# Designing a minibinder against an Aeromicrobium UspA domain-containing protein

The target is a UspA domain-containing protein from Aeromicrobium.

Target sequence: MRSLLGLVTGSEDGDAAPRGPALPSRQSMAGVVPVDAVDERAREALGTALSMAPRRVVAVHVCRTPESARAFTRSWEEWEPGVPLVLLDPVRTDGDEVADSVADYVGRRHTAHQTLVVLTERPASSRSSRRPTSGAEALEAALLPLPHVVVCRHRTASSPAAPSPRPTVVPDLP

Starting binder sequence: MRAVYDNEKYRIEAEIDDDGKVRVSLYRKNEKGEYEPVPEYFDMKSFPVPELGEEEALEYFLQFVLFLLKQYLESQ

The two are predicted to dock like this:
Amino acid sequence: MRSLLGLVTGSEDGDAAPRGPALPSRQSMAGVVPVDAVDERAREALGTALSMAPRRVVAVHVCRTPESARAFTRSWEEWEPGVPLVLLDPVRTDGDEVADSVADYVGRRHTAHQTLVVLTERPASSRSSRRPTSGAEALEAALLPLPHVVVCRHRTASSPAAPSPRPTVVPDLP
Amino acid sequence: MRAVYDNEKYRIEAEIDDDGKVRVSLYRKNEKGEYEPVPEYFDMKSFPVPELGEEEALEYFLQFVLFLLKQYLESQ
């Protein structure tokens, strides 16, 4: 099979731009981290985004009022994560207001050709995860129609399980 | 569709389903040279790649996922 069409075949016209999407690079990737609150989930999501796309991560927060925007900005500045904060006005929607506002922002950017959106959710557990953050599912649904966007959900295992089988080293010997 | 990447330090296994969702398994080598599971879970979902056909888009997305996870593991 050919390599990805248009990504690795190169330009047919010499220095002309590639016709298909470029393979991702550290410089072409943008990271967007939706943040509802300054908390452990936000810290984990930012860490993951910075690990994957270290040069272009912004956090986004949806605010309904100037007062809440100022309060959230103050908390962000006290935390000093070293990541820019973008405040979003809510879009008008009969769907999920936060998810649709983030998707509107992502869809309107003139930035990198690939956008990574990082969401962190708590590991599944029988009690605390009974009320999953509907934001993550709603965000995925709202982002689904956008080209060149990858949504990454990251979670750490919450309960020890028997170790998964390790890859077996196959000896060369008979 | 499935892809595996490994080297002297780590191994990534990724599998993409018909819906474009990728399941990921990560491993690191211990001091004995044996792979141990990394207790981190990543679910990544493919979005439209309108420049490509259906199968090529899945291959592109899988390479994209491998790139992201290599970046993640190298930063740890």

All structures and binding outcomes here are predictions from modeled complexes, not measurements.

## The periphery and the pairing strand

The first variant is Y35→F, and its predicted affinity is essentially unaltered. Binder Y35 only grazes target P167, and F35 makes no lasting contact, so the hydroxyl appears to contribute little. The starting design remains the current lead.

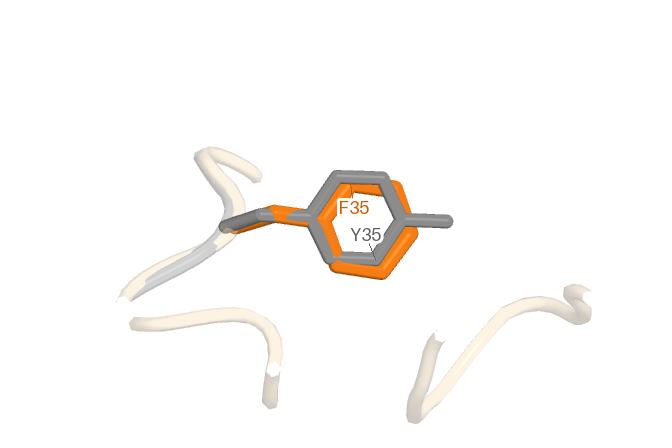
Y35→F with the old binder laid onto the new pose, old side chain gray and new orange; target residues, blue in these close-ups, are too distant to appear. Dashes in these pictures mark polar contacts in a single prediction; the text counts only contacts that most of the models share.

Under E56→F, the interface is predicted to become weaker. Helix residue E56 has no stable target contact, whereas F56 reaches target L4. Elsewhere, binder D43 gains a salt bridge to target R155, but binder E40 and Y72 lose contacts with target T156 and H154, respectively. The gains may not repay those losses, and the edit is dropped.

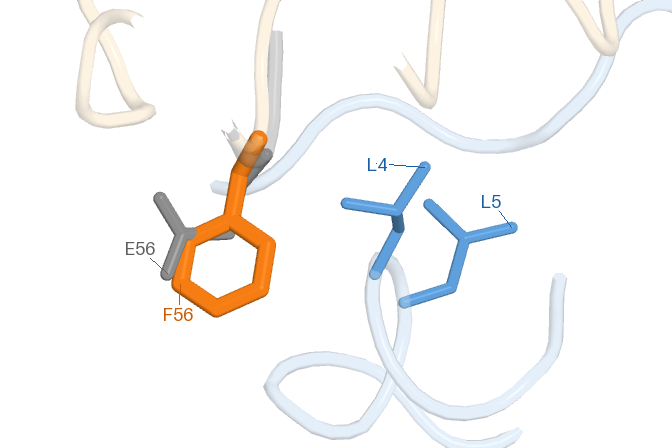
E56→F beside target L4 and L5.

With E40→D, M44→F and K45→S installed, the design is predicted to be a superior binder. D40 keeps the hydrogen bond to target H154 but gives up the one to T156. On the binder strand that pairs with the target's sheet, M44 touches only target C152, while F44 covers M52, V150 and C152. S45 retains the backbone pairing with target V151 and adds another hydrogen bond to that backbone. An aromatic ring plausibly fills the hydrophobic patch better, though no edit is tested alone. All three enter the current lead.

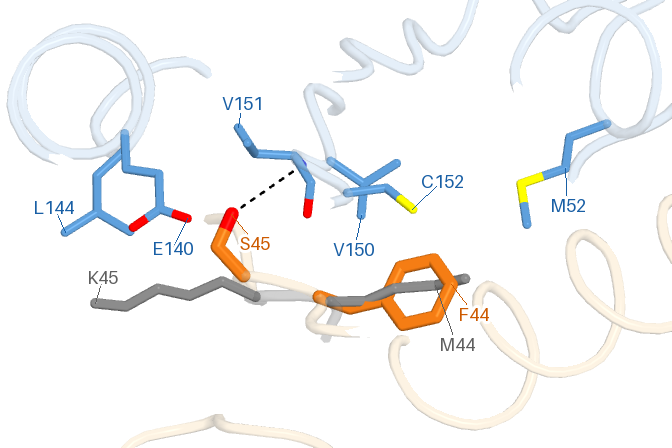
K45→S and M44→F with target M52, E140, L144 and V150 to C152.

Predicted affinity after S45→A is about the same. Alanine loses serine's extra hydrogen bond, keeps the backbone pairing with target V151, and rests against target E140 and L144. The hydroxyl therefore seems dispensable. The current lead keeps S45.

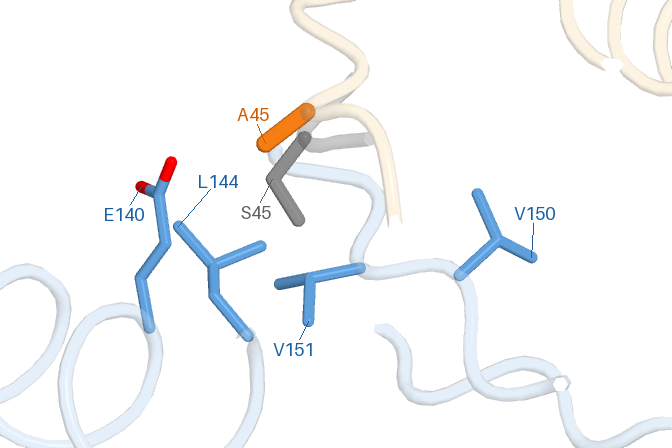
S45→A near target E140, L144, V150 and V151.

Under F42→R, the modeled interface becomes far weaker. Binder F42 lies against target M52, C152 and H154, and with arginine there the complex has no reliable placement. The likely cost is exchanging a flat hydrophobic ring for a charge that is hard to bury. F42 stays.

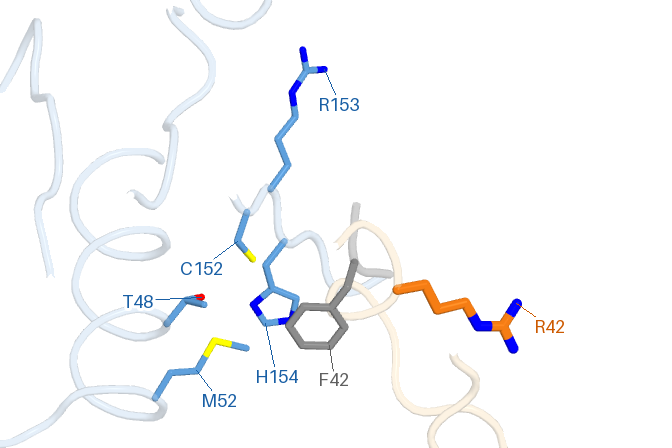
F42→R laid onto the earlier design's pose, with target T48, M52 and C152 to H154.

## The helix face and its neighbors

With L52→F, F61→T and L69→D, the design is predicted to be a far inferior binder. In the current lead, binder L52 touches target P21, F61 covers target V150, and L69 just brushes target M52. The variant has no convincing binding arrangement. Making two hydrophobic helix positions polar could harm the interface or the fold, but the effects cannot be separated. None of the edits is kept.

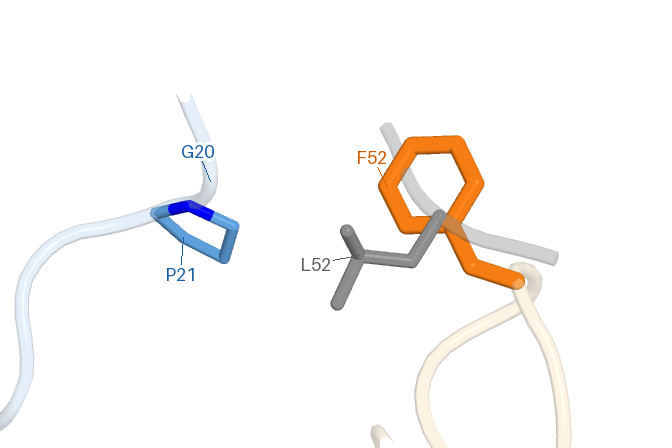
L52→F laid onto the earlier design's pose, beside target G20 and P21.

Predicted affinity for F42→W, Y60→W and Y72→E is severely compromised. W42 keeps target C152 and H154 but trades M52 for T48. W60 still lies on target P21 and L23, its hydrogen bond moving from the backbone of A22 to that of P21. Binder Y72 covers target S51, M52 and H154, whereas E72 scarcely reaches S51. The binder shifts, and its Q71 also leaves target M52. Uncovering that methionine may matter, and the set is discarded.

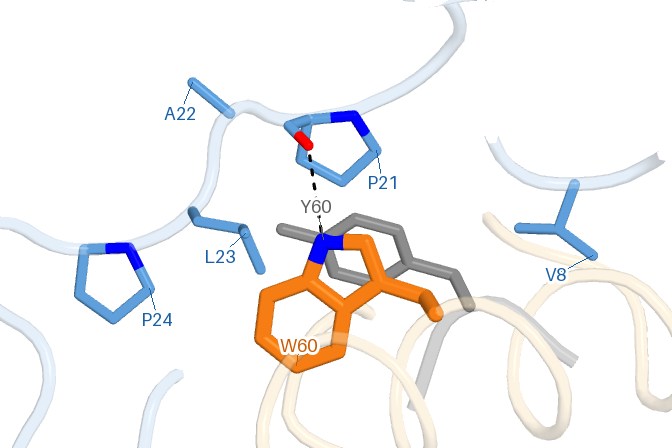
Y60→W with the old binder laid onto the new pose, showing target V8 and P21 to P24.

Under L52→Y, L68→Y and S75→E, the interface is expected to become much weaker. Binder Y52 extends from target P21 to R19 and G20, hydrogen bonding to the G20 backbone. Y68 meets the same target residues as leucine: M29, M52 and L116. E75 still touches target S51 but loses serine's hydrogen bond. These contacts do not readily explain so large a decline, and the current lead stands.

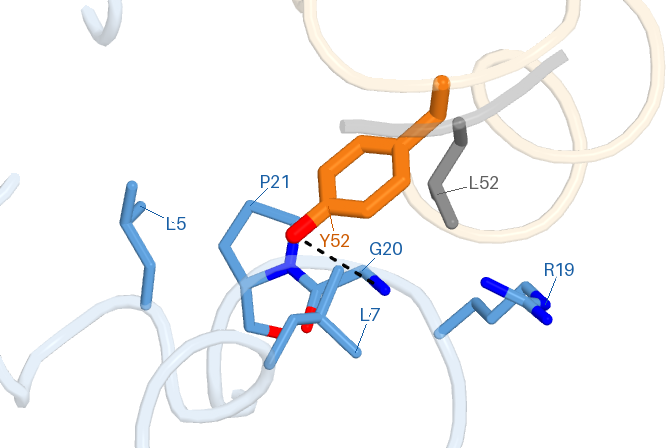
L52→Y with the old binder laid onto the new pose, showing target L5, L7 and R19 to P21.

With L68→W alone, the model gives an inferior binder. Tryptophan keeps leucine's three partners and adds target V150. However, binder F64 loses V150, while binder F67 and P48 lose target P24 and P145, respectively. The large ring probably displaces its neighbors from a site that leucine already fills. L68 stays.

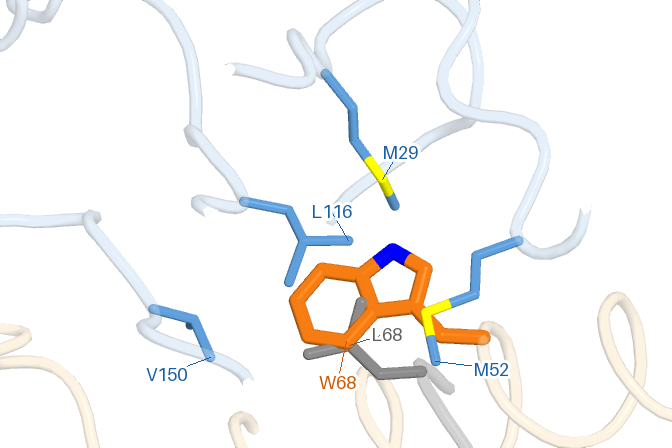
L68→W among target M29, M52, L116 and V150.

Predicted affinity for Y41→K, F42→R and F44→I falls steeply. The edits remove three aromatic strand residues: Y41, which lies on target R155 and A157, and the two phenylalanines over target M52 and C152. No dependable complex emerges. F42→R has this effect by itself, so we learn little about the other two edits, and all are dropped.

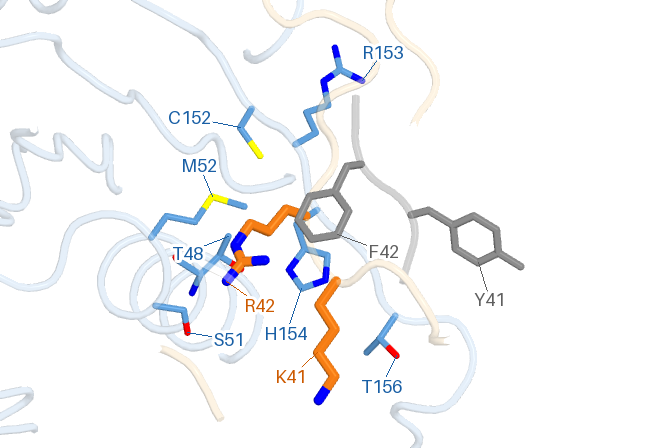
F42→R and Y41→K laid onto the earlier design's pose, near target M52, C152 to H154 and T156.

Under F42→K and Y72→R, the computed interface is far weaker. Both original rings contact target M52 and H154, and the variant finds no well-defined position on the target. Two flexible positive side chains are probably poor cover for this shared patch. The current lead is unchanged.

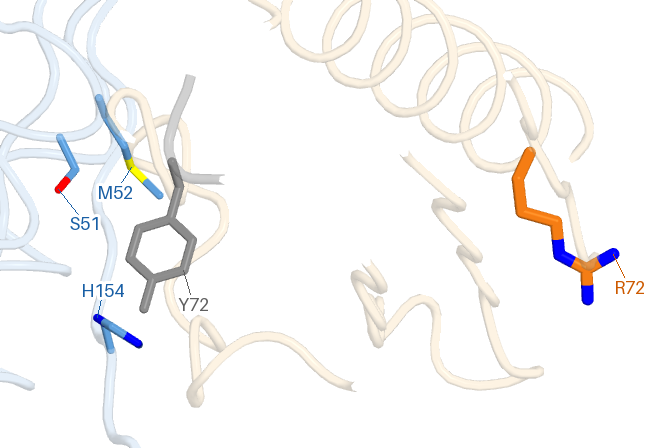
Y72→R laid onto the earlier design's pose, with target S51, M52 and H154.

With P39→I, S45→M and L68→E, the prediction is a much poorer binder. Binder P39 and S45 make backbone hydrogen bonds to target A157 and V151, respectively, but the variant cannot be placed with confidence. A carboxylate among target M29, M52 and L116 is a plausible cause, although it is not isolated. These edits are also set aside.

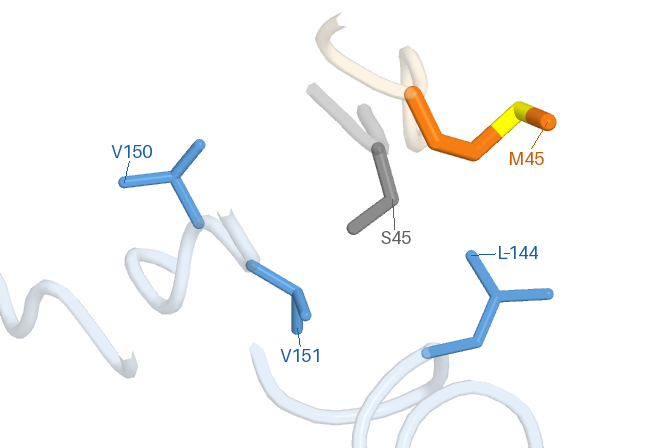
S45→M laid onto the earlier design's pose, near target L144, V150 and V151.

Predicted affinity for Y72→W is improved. Like tyrosine, tryptophan contacts target S51, M52 and H154, while binder Y41 and F42 lose target A157 and C152, respectively. No new partner explains the gain, but the broader ring may cover the same surface more fully. W72 joins the current lead.

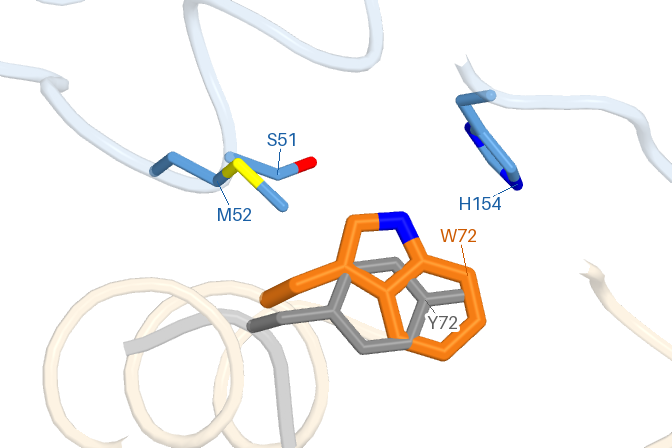
Y72→W against target S51, M52 and H154.

## The loop after the strand

Under F47→Q and F64→Q, the interface is predicted to become stronger. Binder F47 lies on target H148, V149 and V150, whereas Q47 hydrogen bonds to the backbone of target P145. On the helix, F64 touches target P24, M29, Q114 and V150, whereas Q64 hydrogen bonds to Q114. The binder shifts: its S46 bonds to the target V149 backbone and its F42 regains C152, though its F44 and P48 lose contacts. Neutral amides may suit these polar groups and allow a better seating, but neither edit can take sole credit. Both enter the current lead.

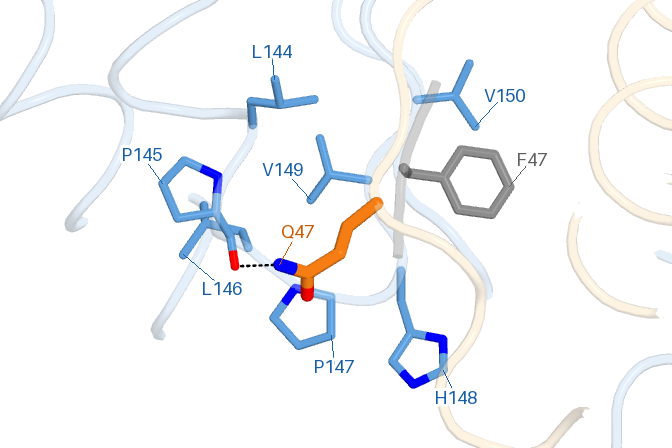
F47→Q beside target L144 to V150.

With F42→L, Q47→K and L52→V, the design is predicted to be an inferior binder. L42 keeps target C152 and H154 but misses M52. K47 touches target P145 without glutamine's hydrogen bond, and binder V52 no longer holds target P21. The binder shifts again, its D43 gaining a salt bridge to target R155 and its E51 losing a hydrogen bond to target H148. Each edit removes an interaction, so any could contribute. None is kept.

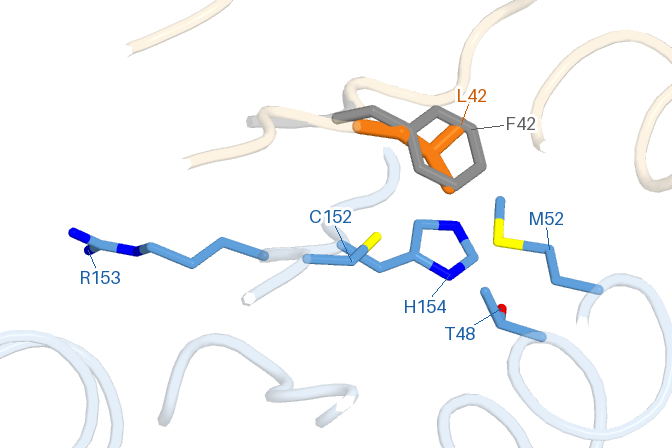
F42→L with the old binder laid onto the new pose, showing target T48, M52 and C152 to H154.

## The whole interface

The best design carries E40→D, M44→F, K45→S, F47→Q, F64→Q and Y72→W. It is predicted to bind far better than the start, with a confidently modeled interface.

Final binder sequence: MRAVYDNEKYRIEAEIDDDGKVRVSLYRKNEKGEYEPVPDYFDFSSQPVPELGEEEALEYFLQQVLFLLKQWLESQ

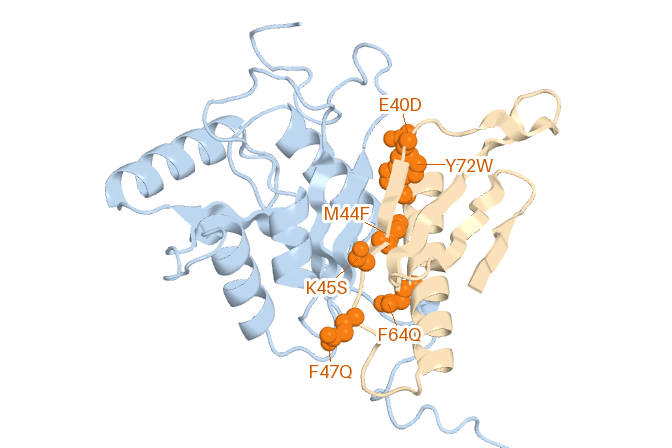
The final complex, with the target pale blue, the binder pale orange and the side chains that differ from the start as orange spheres.

The predictions favor a binder strand whose residues 41, 43 and 45 pair through their backbones with target R155, R153 and V151. At binder position 45, serine and alanine serve about equally. Beside this pairing, the hydrophobic surface around target M52 favors phenylalanine at binder positions 42 and 44, leucine at 68 and tryptophan at 72.

Toward the edges, the predictions favor neutral hydrogen bonding: binder Q47 and Q64, supported only as a pair, reach the target P145 backbone and Q114, and binder S75 reaches target S51. Binder L52 on target P21 and F61 on target V150 are reasonable to retain, though neither is tested alone.

The models argue against charge at binder positions 42, 68 and 72, most directly at 42. They also disfavor a bulky ring at 68 and phenylalanine at 56, where an added contact comes with losses elsewhere.